Side-chain changes at the interface of a minibinder and a glyoxalase family protein

The starting design is a 94-residue minibinder, modelled with its third helix lying across the strands of a glyoxalase family protein from Sphingobacterium.

Target sequence: MAKVHHYLNFDGQAENAFNFYKSVFGGEFRSFMRYQDMPSPEKIPDEIGNRILHVVLPISKHFVLMGADVHDDYGSAINRGNNSFILLAADSSEEALRLYKGLSEGGEVEMPMEETYWSQLYSSFKDKYGICWMINYDGSKLDRWGQ

Starting design: GLEKLKQQVRDWFLKQAEEAAEMAMEDPDFGDFDEDDKKRFVKKAMKIIDKLLAKVKDPKKAHANLVQARKKGLALMTLLLQSYIDGDFDDFNV

A model of the two together, with the target as the first chain:
């Protein structure tokens, strides 16, 4: 079975975005490399050299976020649309609220997280770096038997 | 020339693969990742970058194409590392 991970492209904001994600999800970067960390026969301008070549943040044991900044000469223009979302299926209401409060800070909230009937929590929003998220917690699946 | 640039990328990538393996040996998520796992990981990682470098043939586009080879190589190496955690390491085809 294929595994799914997410690769986030930015136009210079990858370091700030991934530091932000680390502050919300916790953990440590598995990889963090800049363009200047590559050997180059020519001196790389600081504005290119400081860009992120590759960054990896595990957010659970089996799921990593990867990211990079596009290179001026080799990347496509970044289009931050509104038609693709990363859905986080939270394991608890506390996790759902924590992720919502963290990831939505400074972003554009489409549906604020409000407790719904049966203690369900849902939100959708675009974060401050343009990534769209949905967060869902469905407490109705937790009956008195823990199923 | 182009072959010298490819060798520089290959040498750099080997160092990245070795450092990634050392990180894995210390990370509880990788469990019992040991020196034999490191050797196997580095061997697979170097096959990845060698395949990517083999596709870089145009000297006029060498710089751009070698940047892309490194980026794709690092992304594929990340997936290779993750395959160890997922139990798919032996099936990860290079």
């Amino acid at each position: 079975m294929a595994k799914v991970h997410h690769y986030l492209n930015f136009d210079g904001q990858a370091e700030n975005a991934f530091n932000f994600y680390k502050s919300v999800f916790g953990g440590e970067f598995r990889s963090f490399m800049r363009y200047q960390d590559m050997p180059s026969p020519e001196k790389i301008p600081d504005e290119i050299g400081n860009r992120i070549l590759h960054v990896v943040l595990p957010i659970s044991k089996h799921f990593v976020l990867m990211g990079a900044d596009v290179h001026d000469d080799y990347g496509s223009a970044i289009n931050r649309g509104n038609n693709s979302f990363i859905l986080l299926a939270a394991d608890s209401s506390e996790e759902a609220l924590r992720l919502y409060k963290g990831l939505s800070e400074g972003g554009e909230v489409e549906m604020p997280m409000e407790e719904t009937y049966w203690s369900q929590l849902y939100s959708s929003f675009k974060d401050k770096y343009g990534i769209c998220w949905m967060i869902n917690y469905d407490g109705s699946k937790l009956d008195r038997w823990g199923q | 020339g182009l072959e010298k640039l490819k060798q520089q990328v290959r040498d750099w990538f080997l160092k990245q693969a070795e450092e990634a393996a050392e990180m894995a040996m210390e990370d509880p998520d990788f469990g019992d990742f040991d020196e034999d796992d490191k050797k196997r990981f580095v061997k697979k990682a170097m096959k990845i970058i060698d395949k990517l470098l083999a596709k870089v043939k145009d000297p006029k586009k060498a710089h751009a194409n070698l940047v892309q080879a490194r980026k794709k190589g690092l992304a594929l190496m990340t997936l290779l590392l993750q395959s160890y955690i997922d139990g798919d390491f032996d099936d990860f085809n290079v």

Along that helix, binder K71 hydrogen-bonds to target Y35 and the D69 backbone, and L74 rests against target M33, L53 and H54. Binder T78, Q82 and D86 hydrogen-bond to target H54, R30 and H62, respectively. From the first helix, W12 lies against target M33, M38, P39 and L53.

Every structure and every effect on binding here is a computational judgement, not a measurement. Each mutant is compared with the parent, the best design so far, and all changes are in the binder.

1. Mutant D88T is predicted to roughly preserve affinity. The loop aspartate only grazes target K3 and threonine has no lasting contact, so there seems little to lose. The parent is kept.

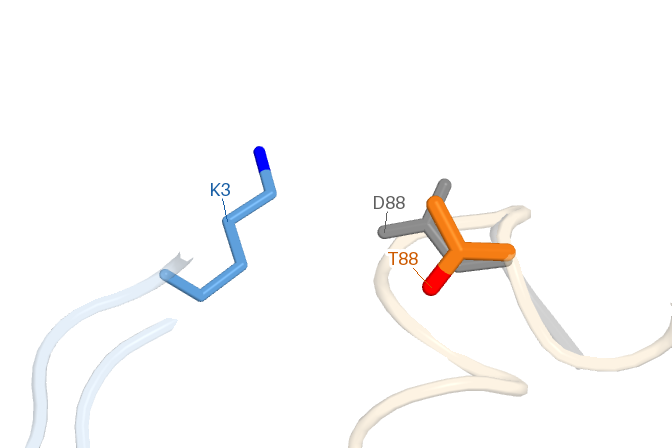
D88T beside target K3, with the old side chain gray, the new one orange and target residues blue. Throughout, dashed lines are the polar contacts of just the one model drawn; some don't hold up in repeat predictions, and the text doesn't count them.

2. Following D29N, L79F and L81I, the modelled complex is about equally stable. Phenylalanine meets target H5 as leucine did, and I81 settles against target R30, while binder M23 and F30 leave that arginine and N29 loses a faint contact with target K61. Gains and losses may cancel, and the parent stays.

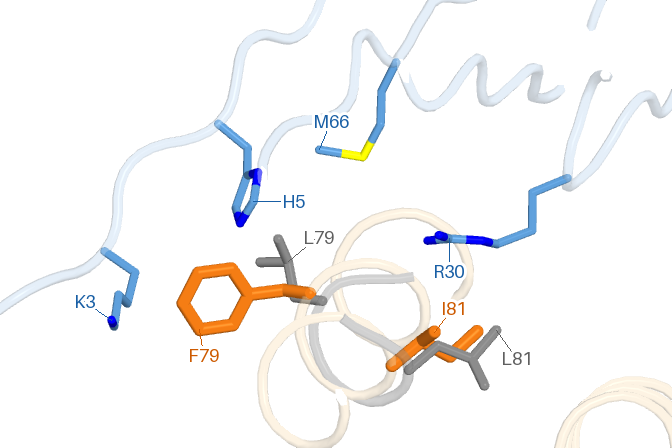
L79F and L81I with target K3, H5, R30 and M66.

3. With W12F, F30Y and I85V, predicted binding is greatly diminished, and the changes are dropped. The mutant cannot be placed reliably on the target. Phenylalanine lacks the ring NH with which tryptophan can bond to the target D37 backbone, a possible cause, but the side chains facing target R30 and K61 change too.

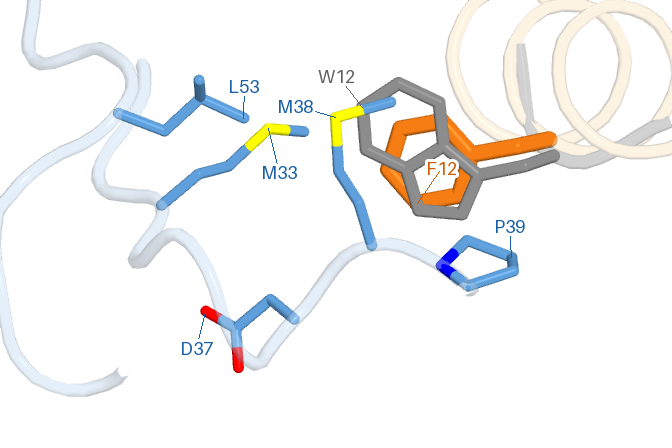
W12F with target M33, D37, M38, P39 and L53.

4. Together, Q8K, H63F and R70M are expected to strengthen the complex greatly. In helix 3, F63 lies against target S40 and P41, where histidine had no consistent partner. In helix 1, K8 closes on target P39. M70 gives up arginine's hydrogen bond to the target P39 backbone. Added packing around this proline-containing loop may outweigh that loss, though no change is isolated. This mutant becomes the parent.

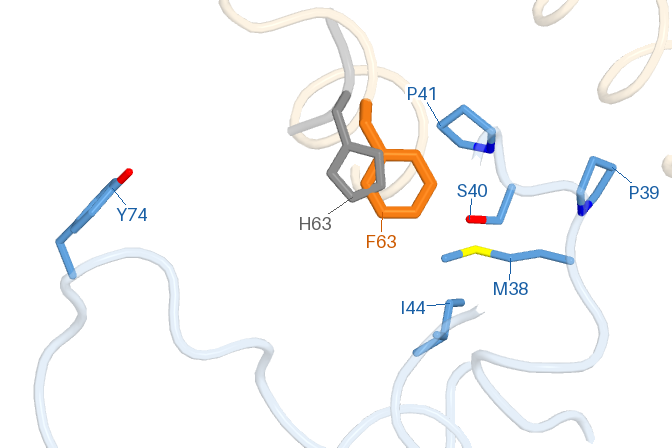
H63F with target M38, P39, S40, P41, I44 and Y74.

5. With K8A, T78G and D88T, computed affinity decreases, and the parent is retained. G78 loses the hydrogen bond to target H54 and most packing against V56 and M66, A8 scarcely reaches target P39, and T88 forfeits a salt bridge this parent makes with target K3. Glycine may also loosen helix 3.

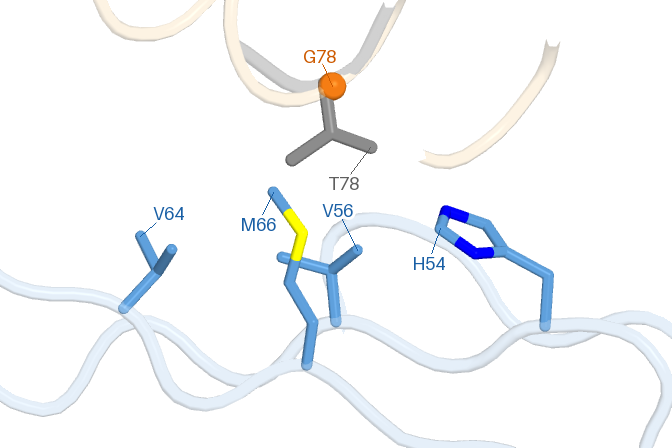
T78G with target H54, V56, V64 and M66.

6. Mutant D88T, now alone on this parent, is predicted to leave affinity about the same and is not adopted. The salt bridge to target K3 fades to a glancing contact and appears dispensable, which points to K8A, T78G or both for the preceding loss.

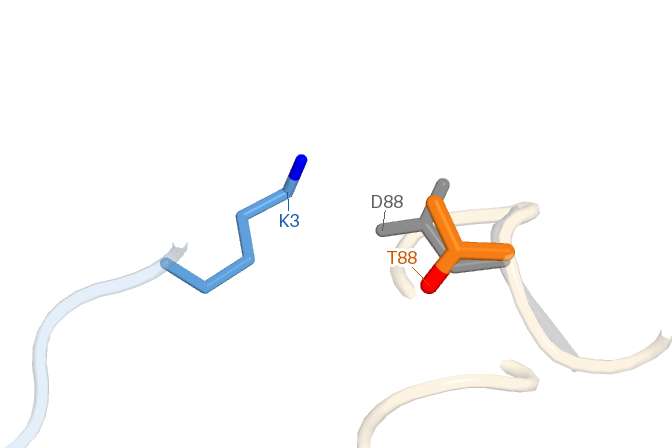
D88T with target K3.

7. Following L5P, L74R and A75F, the modelled complex is less stable, and the parent stands. P5 lets go of target S40 and P41, and binder K8 and V9 leave target P39, perhaps because proline disturbs helix 1. R74 bonds to target S31 but abandons L53, bringing charge to a largely nonpolar patch. F75 gains packing against target Y7 and M66 without rescuing the combination.

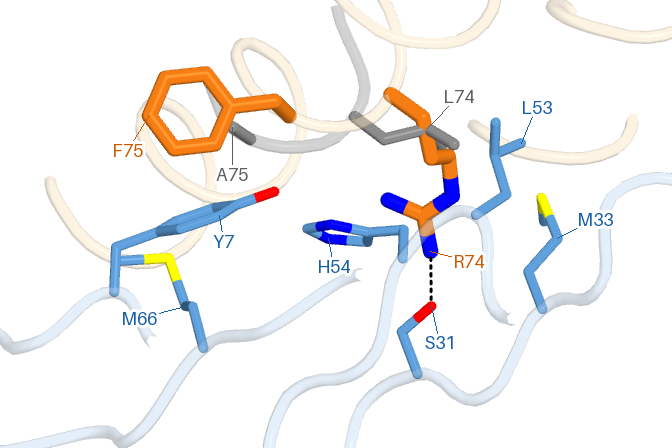
L74R and A75F with target Y7, S31, M33, L53, H54 and M66.

8. In the presence of L79A, predicted binding is enhanced. Leucine contacts target H5 and M66, whereas alanine keeps only H5; elsewhere, binder W12 gains packing against target L53, and D88 against target K3. A shorter side chain may let helix 3 seat more comfortably on the strands. The change is carried forward.

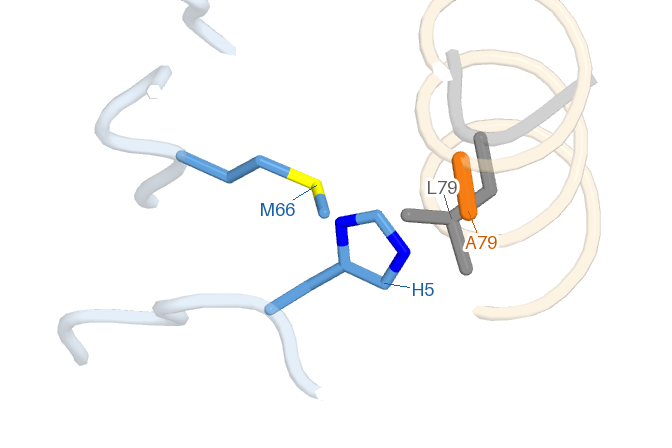
L79A with target H5 and M66.

9. The combination M23F, I85S and D86N is expected to weaken the complex and is set aside. F23 still meets target R30, and N86 adds contacts with target H62. S85 exchanges packing against target K61 and H62 for a hydrogen bond to the K61 backbone. The new polar contacts may not repay the loss of isoleucine's nonpolar surface.

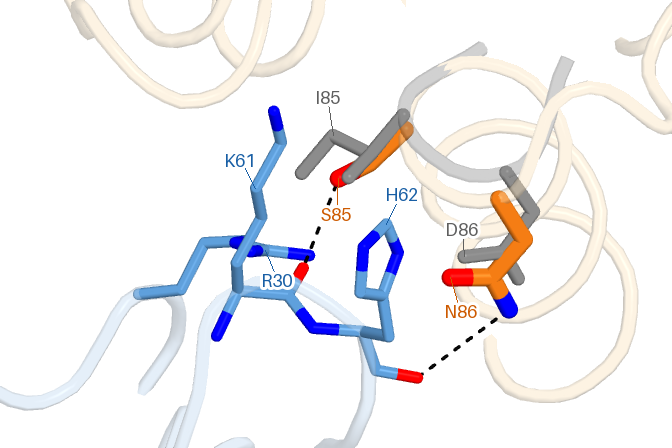
I85S and D86N with target R30, K61 and H62.

10. With F30Y, L74Y and A79G, computed affinity falls sharply, so the parent remains. Binder Y74 keeps leucine's partners, but Y30 and G79 only brush target R30 and H5, and hydrogen bonds from binder K71 to target Y35 and from Q82 to target K61 disappear. Tyrosine's bulk or glycine's flexibility could be shifting helix 3.

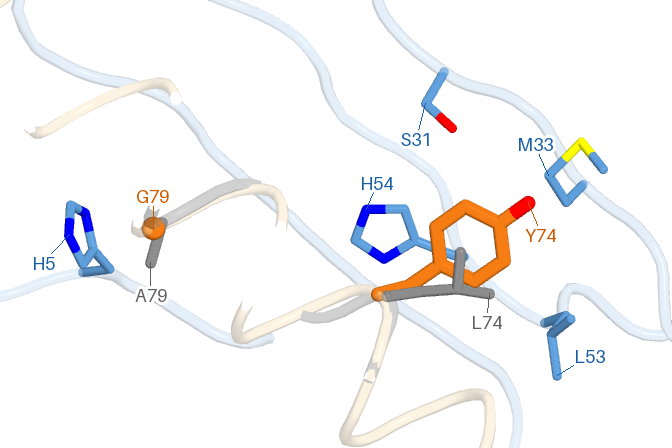
L74Y and A79G with target H5, S31, M33, L53 and H54.

11. The mutant carrying L74F, A79K and Q82N is predicted to lower affinity and is not kept. F74 and K79 retain their predecessors' partners. The shorter N82 still bonds to target R30 but no longer reaches H5 or the K61 backbone. Lost reach is one plausible cost, and added bulk at the other two positions is another.

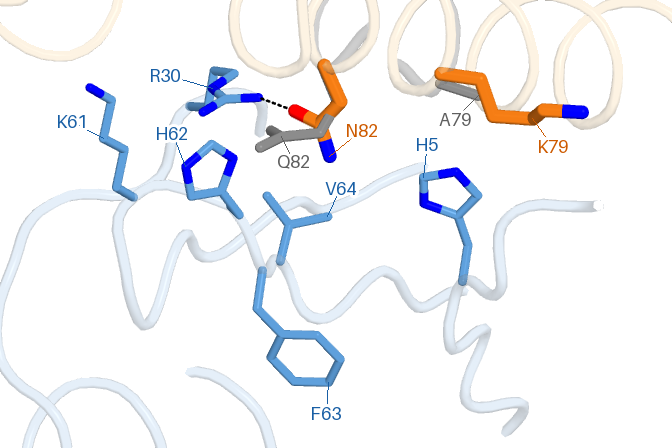
Q82N and A79K with target H5, R30, K61, H62, F63 and V64.

12. Following L74Y, T78P and I85K, the modelled complex is far less stable, and the mutant is discarded. No dependable bound arrangement emerges, so contacts cannot explain the result. Proline lacks a backbone NH and may distort helix 3 where threonine faced target H54, V56 and M66.

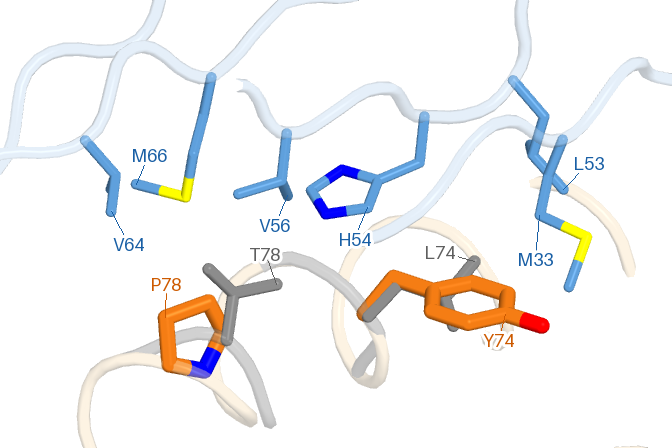
L74Y and T78P with target M33, L53, H54, V56, V64 and M66.

13. In the presence of T78W, A79M and Q82Y, predicted binding is much diminished, leaving the parent in place. W78 spreads over target R30, S31, H54 and V56 but loses the H54 hydrogen bond. Y82 keeps its bond to target R30 while leaving H5 and K61, and M79 only skims target H5 and M66. These larger neighbours may crowd the helix against the strands.

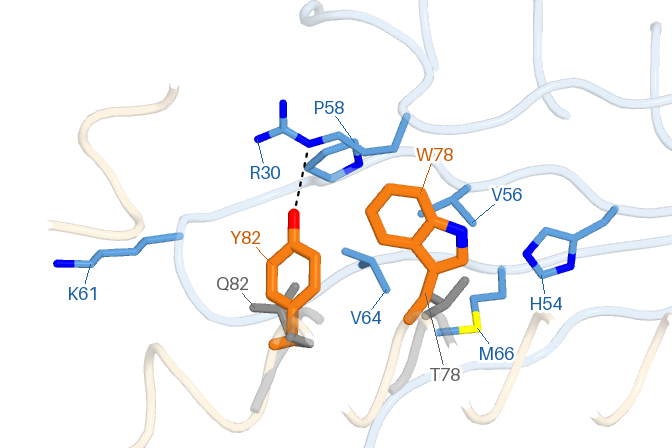
Q82Y and T78W with target R30, H54, V56, P58, K61, V64 and M66.

14. Together, L74M, A79N and I85D are expected to weaken the complex severely, and none is retained. N79 gains a hydrogen bond to target H5, but M74 loses target L53, and D85 parts from target K61 and H62. Despite its positive charge, that lysine seems to serve here as a packing surface.

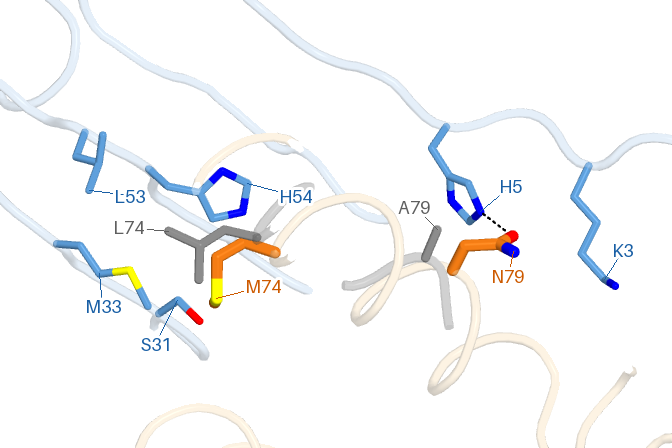
L74M and A79N with target K3, H5, S31, M33, L53 and H54.

15. With M23A, T78Q and D88T, computed affinity increases. Q78 keeps threonine's packing against target V56 and M66 but hydrogen-bonds to R30 instead of H54. Binder A23 withdraws from target R30, Q82 loses its bond to it, and T88 still rests against target K3. Glutamine's reach may suit an arginine freed of other partners, although the contributions are not separated. All three changes enter the parent.

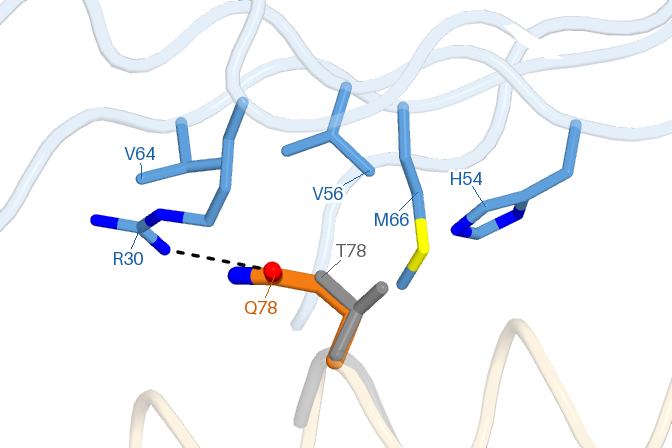
T78Q with target R30, H54, V56, V64 and M66.

16. Mutant A79L is predicted to lower affinity greatly, so alanine stays. The restored leucine still meets target H5, but binder W12, K71 and T88 lose packing against target L53, Y35 and K3, respectively. These scattered losses suggest that leucine here alters how the whole binder sits.

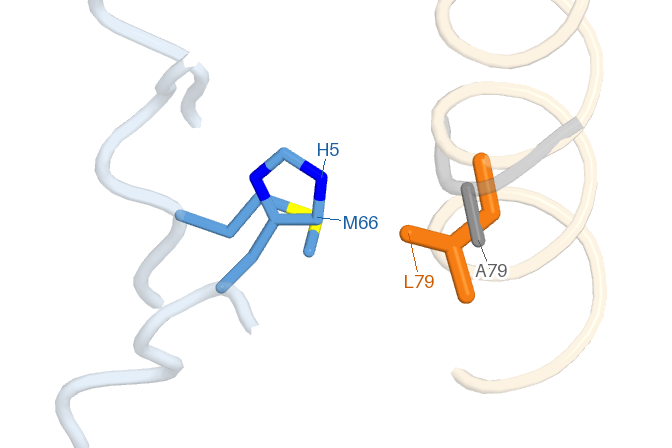
A79L with target H5 and M66.

The best design is mutant 15, which carries Q8K, M23A, H63F, R70M, T78Q, L79A and D88T and is predicted to bind far better than the start, with a confidently modelled interface.

Final design: GLEKLKQKVRDWFLKQAEEAAEAAMEDPDFGDFDEDDKKRFVKKAMKIIDKLLAKVKDPKKAFANLVQAMKKGLALMQALLQSYIDGTFDDFNV

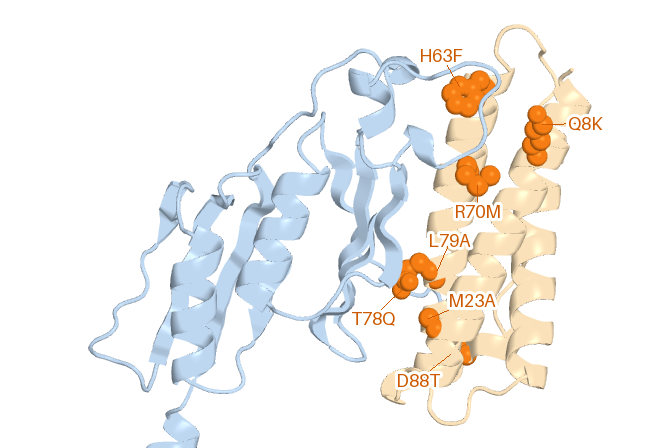
The final complex, with the target pale blue, the binder pale orange and side chains that differ from the start as orange spheres.

The predictions favor a binder that covers the target loop from M38 to I44 with aromatic W12 and F63, supported by L5, K8 and M70. Along binder helix 3, they favor keeping K71 bonded to target Y35, leucine at 74 against target M33, L53 and H54, and isoleucine at 85 against target K61. Glutamine suits 78, where it reaches target R30, and 82, where it spans target H5 and K61. Alanine over leucine at 79 is the best-isolated preference, while a negative charge at 88 appears unnecessary. Less certainly, because these changes come in combinations, the predictions disfavor proline or glycine in the contacting helices, a smaller ring at 12, aromatic or charged residues at 74, large rings at 78 and 82, and polar residues at 85.